# Side-chain swaps in a minibinder for Nhp2

The target is Nhp2 from Enterocytozoonidae.

Target sequence: MIKIAENIANETTSKRILKEVLKKGEGLISGIKPVVKNIISYGDIKEEKFYKNEKDEELSKPIVVFDGNTEPMDLITHIPILCQRNEIKYFFVNDKKWIANKTCVFLKNIEVEKYNKIIKDL

Starting binder: GAQELLEEADRKLEELERKAERGELSWDDIRALIRIFIRYAKEKGVSKYNWLEFLEEESKKNEEVRELKRRLDRLLDKLMKAQ

Structure prediction before any mutation:
């Protein structure tokens, strides 16, 4: 029987996520509308790979992180499927403190090594 | 129970497909449909955080779920193109 992947981040993963959130500072992309906009924008760039070389950077795909306690949860329920359709990994955290007290965040340009550690449990 | 939720999703999909034909489909409509799928997942013992992965796995073995998921995907395609 294939187990369903666990999308809620454990404490270790949450701490790694927080480190990346803090690196962004005031540049943190947060909030429902900005996150959706960035997901769609990322998807458009990915589709244009033939005409544009990917930059020679050791940076990751983006990650989207949600406050798992969002009320009402309906506010964010459409975003996971947008992520999946654009090959973006996503997590829920058990407390918004892990994402600077935001409802959701879009984390891009993470070092590949750090990214791999965050997504390892997916 | 679980079968009744699939029937509810089917009825909601019919409603939303008509809205899509009129250019009236919105993200609120999609979220209303997703709520039914979340309730279905919960009926099967799957948390609200994993509803999508559950629906993907269930569609591999349940033709009714597969068709409902395909219709959801089509609505999403239409709504995203309208953005």

All structures and binding outcomes here are computer predictions rather than measurements.

## Step 1

Problem: Binder Arg31 hydrogen-bonds to target Asp74 and His78, Leu52 rests on target Pro80, Ile81 and Gln84, Glu53 hydrogen-bonds to target Asn7 and Tyr90, and Phe54 touches target Ile4. Does the binder bind better with Arg31 to Lys, Leu52 to Phe, Glu53 to Tyr and Phe54 to Tyr?

Solution: No, predicted binding is far worse, with no reliable placement. Added bulk may crowd the interface. The starting binder remains the reference, the best design so far.

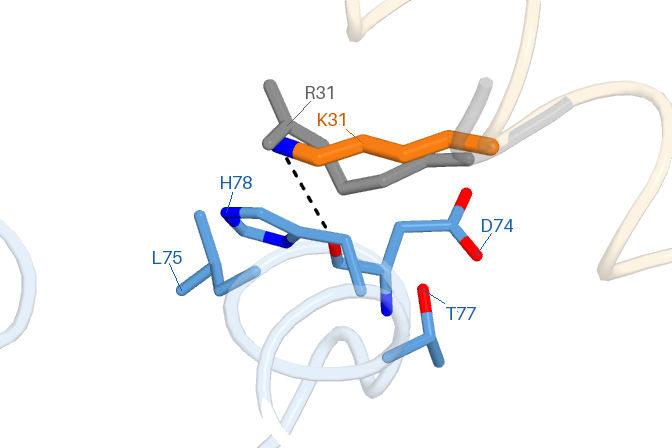
Arg31 to Lys near target Asp74 and His78, with the old side chain gray, the new orange and target residues blue. Throughout, dashed lines are the polar contacts of just the one model drawn; the description keeps to bonds found in a majority of the models.

## Step 2

Problem: Binder Leu52 and Leu72 touch target Ile81, while Met80 meets target Ile40 and Leu82. Do Leu52 to Glu, Leu72 to Tyr and Met80 to Lys weaken or strengthen the grip?

Solution: They greatly weaken the predicted grip, leaving the pose uncertain. Charges against nonpolar surfaces may contribute.

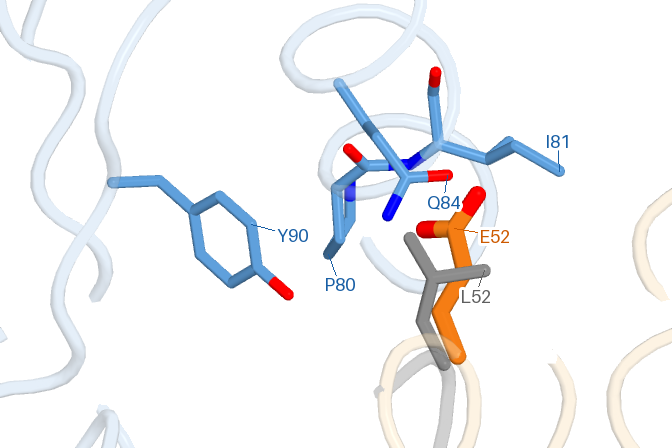
Leu52 to Glu, overlaid on the earlier pose, near target Pro80 and Ile81.

## Step 3

Problem: Leu52, in the binder's third helix, covers target Pro80, Ile81 and Gln84. With Leu52 to Gly, does the binder hold on differently?

Solution: Yes, its modelled hold loosens. Gly52 only grazes target Gln84, and binder Tyr49 and Asn50 lose hydrogen bonds to target Asn7. Glycine probably costs both packing and helix stability.

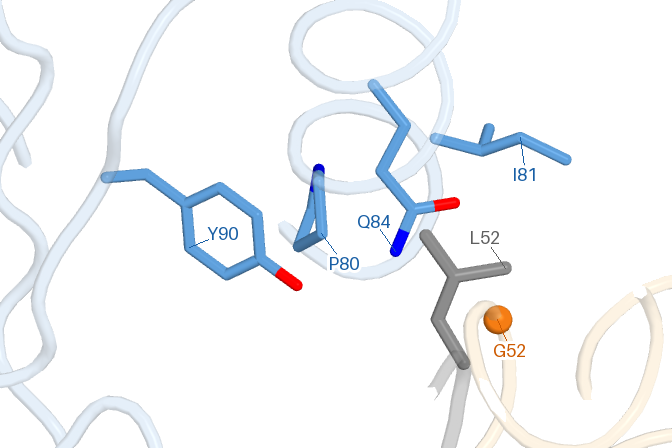
Leu52 to Gly near target Pro80, Ile81 and Gln84.

## Step 4

Problem: Binder Ile34 touches target Thr77 and His78, Leu52 covers target Pro80, Ile81 and Gln84, and Glu56 meets that glutamine too. Do Ile34 to Val, Leu52 to Ala and Glu56 to Tyr reduce affinity?

Solution: No, predicted affinity rises greatly, making this the reference. Val34 and Tyr56 preserve their contacts, while Ala52 still touches target Pro80 and Ile81 and hydrogen-bonds through its backbone to Gln84. Binder Trp51 gains contacts with target Thr77 and Ile81. Smaller side chains may let the helices settle closer, though no swap is isolated.

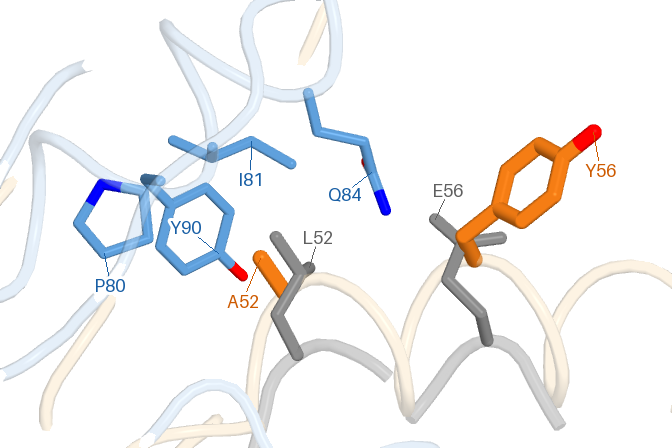
Leu52 to Ala and Glu56 to Tyr near target Pro80, Ile81 and Gln84.

## Step 5

Problem: Binder Arg31 contacts target Leu75 and His78, Ala52 sits against target Pro80 and Ile81, and Leu72 skims that isoleucine. Is binding better with Arg31 to Ala, Ala52 to Lys and Leu72 to Thr?

Solution: No, it is predicted to be much worse, without a dependable pose. Lysine may not fit alanine's space, and Ala31 cannot replace arginine's hydrogen bond.

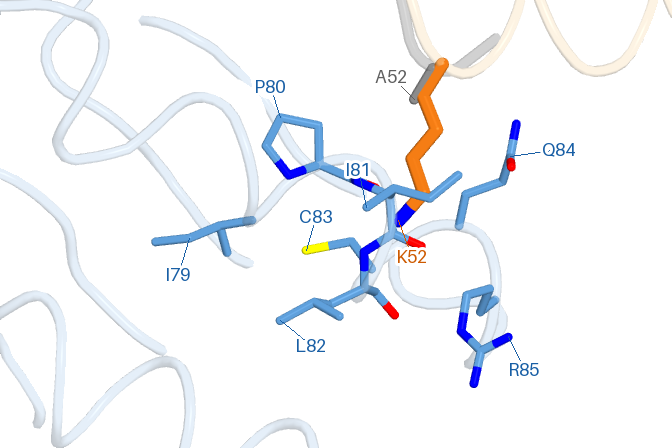
Ala52 to Lys, overlaid on the earlier pose, near target Pro80 and Ile81.

## Step 6

Problem: Binder Glu58 only brushes target Ile2. Does Glu58 to Pro weaken or strengthen the grip?

Solution: It sharply weakens the computed grip, and no convincing pose emerges. Proline lacks a backbone amide hydrogen and probably disrupts the third helix.

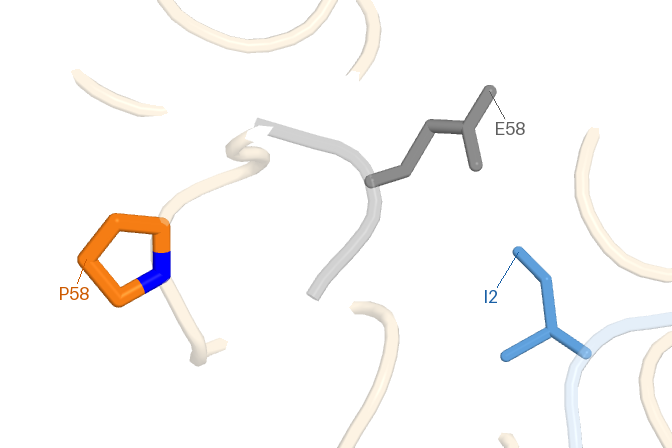
Glu58 to Pro, overlaid on the earlier pose, near target Ile2.

## Step 7

Problem: Binder Trp51 leans on target Ile81 and hydrogen-bonds to the Thr77 backbone. Does Trp51 to Phe change the hold?

Solution: Yes, the predicted hold improves, and this becomes the reference. Phe51 gives up the hydrogen bond but covers target Pro80 as well as Ile81, while binder Tyr49 regains its backbone bond to target Asn7. The smaller ring seems to suit this nonpolar patch.

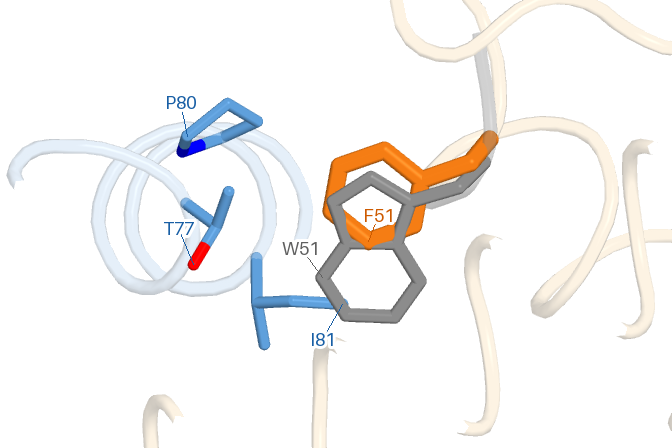
Trp51 to Phe near target Thr77, Pro80 and Ile81.

## Step 8

Problem: Binder Glu57 and, faintly, Lys61 touch target Ile2, Leu76 meets target Arg85, and Met80 meets target Ile40. Do Glu57 to Lys, Lys61 to Tyr, Leu76 to Ile and Met80 to Phe reduce affinity?

Solution: Yes, expected affinity drops steeply. The binder shifts, Phe80 meets target Val36, and the other new residues find no lasting contact. Binder Arg31 leaves target Leu75 and His78, suggesting the altered shape displaces an anchor.

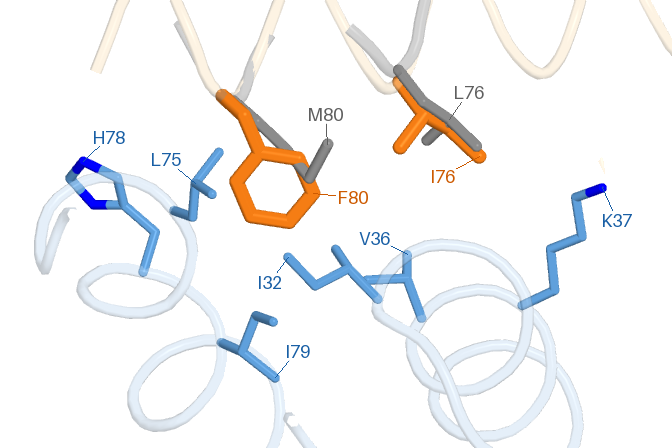
Met80 to Phe and Leu76 to Ile near target Val36 and His78, with the old binder overlaid on the new pose.

## Step 9

Problem: Binder loop residue Tyr49 lies against target Ile8, Gly68 and Phe92, hydrogen-bonding to Asn7 and Gly68. Binder Leu55 and Lys61 graze target Ile81 and Ile2, respectively. Is binding better with Tyr49 to Trp, Leu55 to Met and Lys61 to Arg?

Solution: No, modelled binding is worse. Trp49 adds target Met73 but loses both hydrogen bonds, Met55 makes no steady contact, and Arg61 rests on target Ile2. The larger ring may seat the loop poorly.

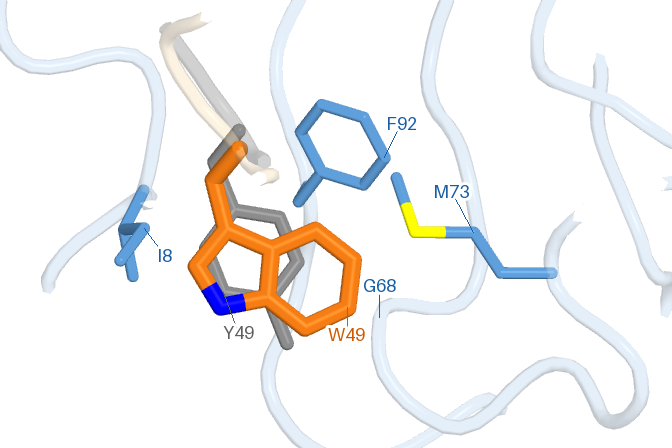
Tyr49 to Trp near target Ile8, Gly68, Met73 and Phe92.

## Step 10

Problem: Ala82, near the binder's end, has no persistent target contact. Does Ala82 to Ser weaken or strengthen the grip?

Solution: Neither, the predicted grip is essentially unchanged. Serine also stays clear of the target, which likely explains the tolerance. The reference keeps alanine.

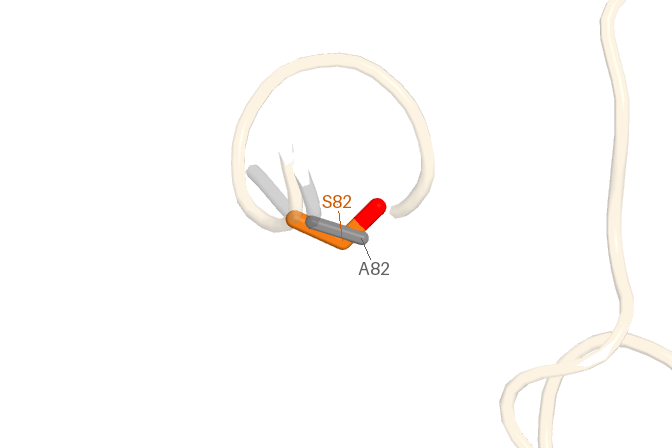
Ala82 to Ser, with no target residue close enough to draw.

## Step 11

Problem: Binder Arg31 contacts target Leu75 and His78, Ile38 touches target Thr77, and Leu76 touches target Arg85. Do Arg31 to Gln, Ile38 to Pro and Leu76 to Ala change the hold?

Solution: Yes, the computed hold is far poorer and the placement unreliable. Proline may bend the second helix, while the shorter side chains may sacrifice packing.

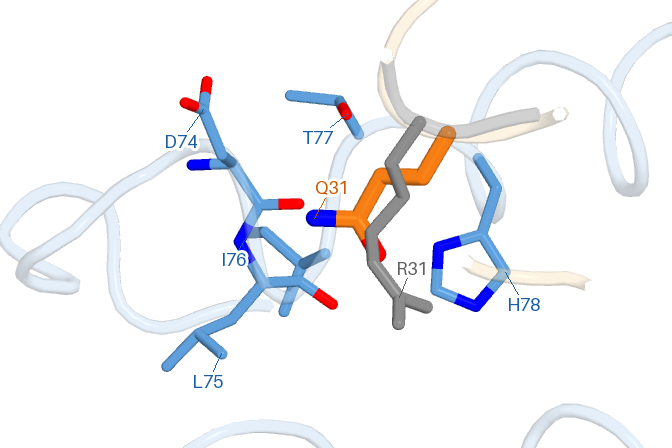
Arg31 to Gln, overlaid on the earlier pose, near target Leu75 and His78.

## Step 12

Problem: Binder Ile30 and Lys61 skim target His78 and Ile2, respectively, Tyr56 rests on target Gln84, and Asp73 forms a salt bridge with target Arg85. Do Ile30 to Met, Tyr56 to Phe, Lys61 to Ile and Asp73 to Asn reduce affinity?

Solution: Yes, predicted affinity falls greatly. Phe56 and Ile61 keep similar contacts, but Met30 loses touch, and binder Arg31 loses its hydrogen bond to target His78. Neutral Asn73 hydrogen-bonds to target Arg85 without the charge pairing, a plausible part of the cost.

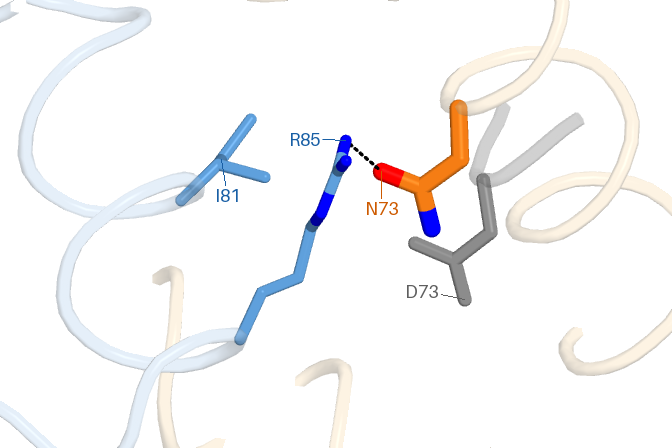
Asp73 to Asn near target Ile81 and Arg85.

## Step 13

Problem: Binder Glu53 hydrogen-bonds to target Asn7 and Tyr90, Leu72 touches target Ile81, and Asp73 and Leu76 engage target Arg85. Is binding better with Glu53 to Arg, Leu72 to Glu, Asp73 to Leu and Leu76 to Lys?

Solution: No, it is predicted to be far worse, with no trustworthy pose. Removing an acid and adding a base beside target Arg85 may turn attraction into repulsion.

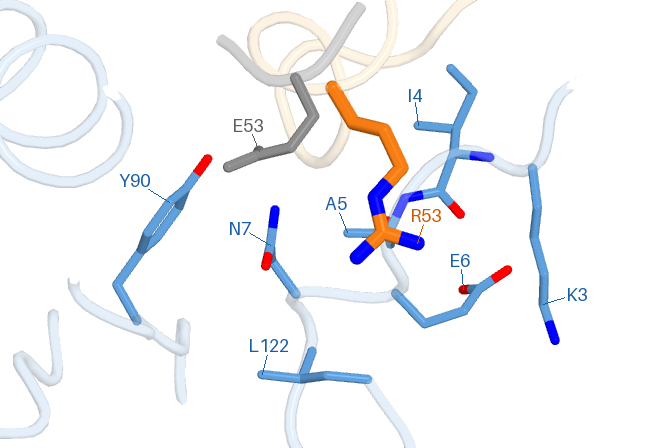
Glu53 to Arg, overlaid on the earlier pose, near target Asn7 and Tyr90.

## Step 14

Problem: Binder Ile30 grazes target His78, Ile38 meets target Thr77, Ala52 touches target Pro80 and Ile81, and Leu55 brushes that isoleucine. Do Ile30 to Val, Ile38 to Leu, Ala52 to Lys and Leu55 to Ala weaken or strengthen the grip?

Solution: They greatly weaken the modelled grip, leaving placement unresolved. As in step 5, crowding by Lys52 is a suspect, though it is never tested alone.

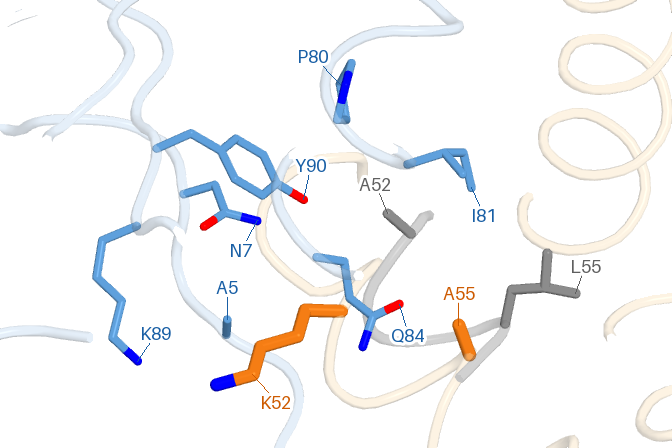
Ala52 to Lys and Leu55 to Ala, overlaid on the earlier pose, near target Pro80 and Ile81.

## Step 15

Problem: Binder Lys48 touches target Met73, Tyr49 lies against target Ile8, Gly68 and Phe92, Met80 meets target Ile40, and Ala82 makes no steady contact. Do Lys48 to Ile, Tyr49 to Phe, Met80 to Glu and Ala82 to Ser change the hold?

Solution: Yes, the predicted hold improves, giving a new reference. Ile48 offers target Met73 a nonpolar partner, and Phe49 keeps the ring's packing without the hydrogen bond to target Gly68. Glu80 still touches target Ile40 and adds a salt bridge to Arg85. Given step 10, Ser82 probably contributes little; the other three cannot be separated.

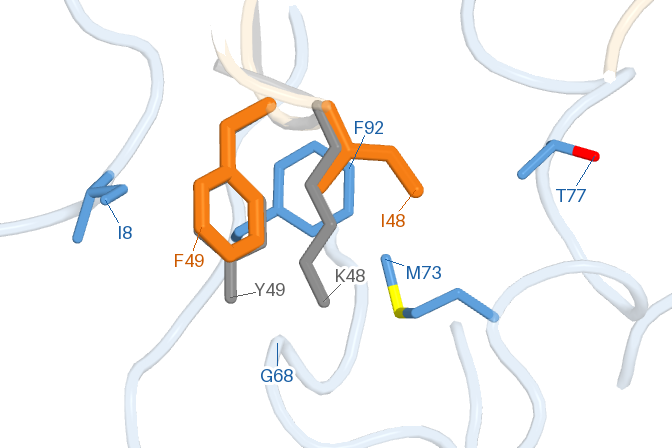
Tyr49 to Phe and Lys48 to Ile near target Ile8, Met73 and Phe92.

## Step 16

Problem: Binder Val34 touches target Thr77, Phe49 meets target Ile8, Gly68 and Phe92, Ala52 faces target Pro80 and Ile81, and Phe54 covers target Ile4. Do Val34 to Ile, Phe49 to Leu, Ala52 to Glu and Phe54 to Ala reduce affinity?

Solution: Yes, expected affinity plunges, and the pose is uncertain. Losing aromatic packing and pressing a charge against a nonpolar patch could both contribute.

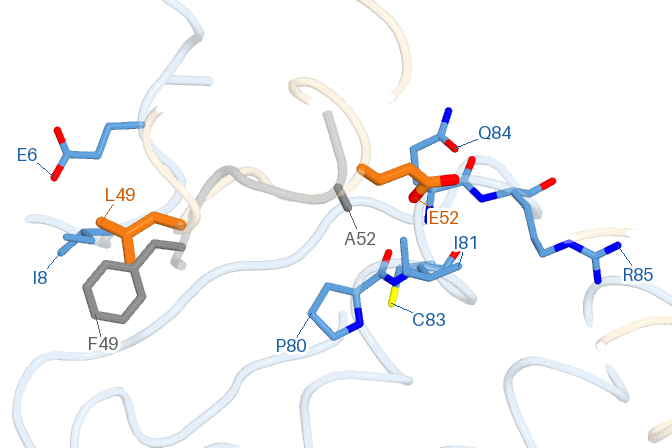
Phe49 to Leu and Ala52 to Glu, overlaid on the earlier pose, near target Ile8, Pro80 and Ile81.

## Step 17

Problem: Binder Ala52 nestles against target Pro80 and Ile81. Is binding better with Ala52 to Pro?

Solution: No, predicted binding is far worse. Pro52 keeps both contacts and adds target Gln84, while binder Tyr56 leaves that glutamine and Leu76 leaves target Leu82. The contacts alone do not explain so large a drop; backbone strain might.

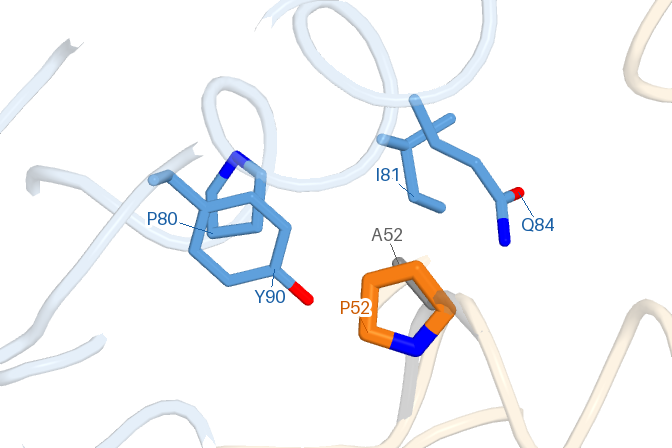
Ala52 to Pro near target Pro80, Ile81 and Gln84.

## What the predictions favor

The best design combines the swaps from steps 4, 7 and 15 and is predicted to bind far better than the start.

Best binder: GAQELLEEADRKLEELERKAERGELSWDDIRALVRIFIRYAKEKGVSIFNFAEFLYEESKKNEEVRELKRRLDRLLDKLEKSQ

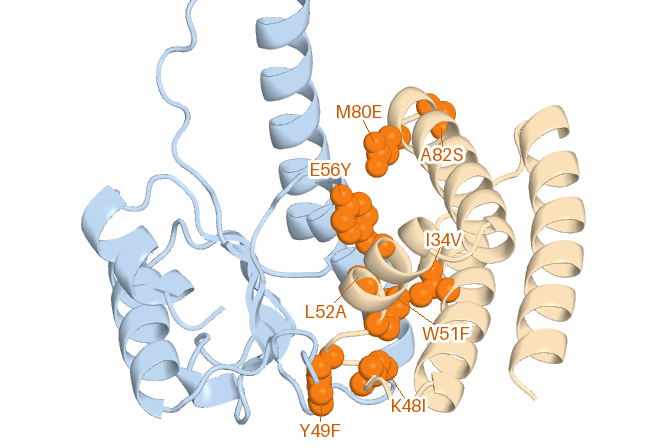
The final complex, with the target pale blue, the binder pale orange and changed side chains as orange spheres.

The predictions favor close nonpolar packing on target Pro80 and Ile81, supplied by binder Phe51 and the small Ala52, with Tyr56 against target Gln84. In the binder's loop, they favor Ile48 beside target Met73 and a modest ring, Phe49, against target Ile8 and Phe92.

Polar partners surround this packing. Acidic binder residues Asp73, Asp77 and Glu80 pair with target Arg85, while binder Asn50 and Glu53 hydrogen-bond to target Asn7. From the second helix, Arg31 hydrogen-bonds to target His78, Arg35 pairs with target Asp74, and Val34 and Ile38 cover target Thr77. Most of these preferences are inferred from retained contacts or grouped swaps.

Single swaps argue against glycine or proline at binder position 52 and proline at 58. Grouped swaps suggest, less firmly, avoiding charged or aromatic residues at 52, tryptophan at 49, replacement of Arg31, and loss of negative charge beside target Arg85.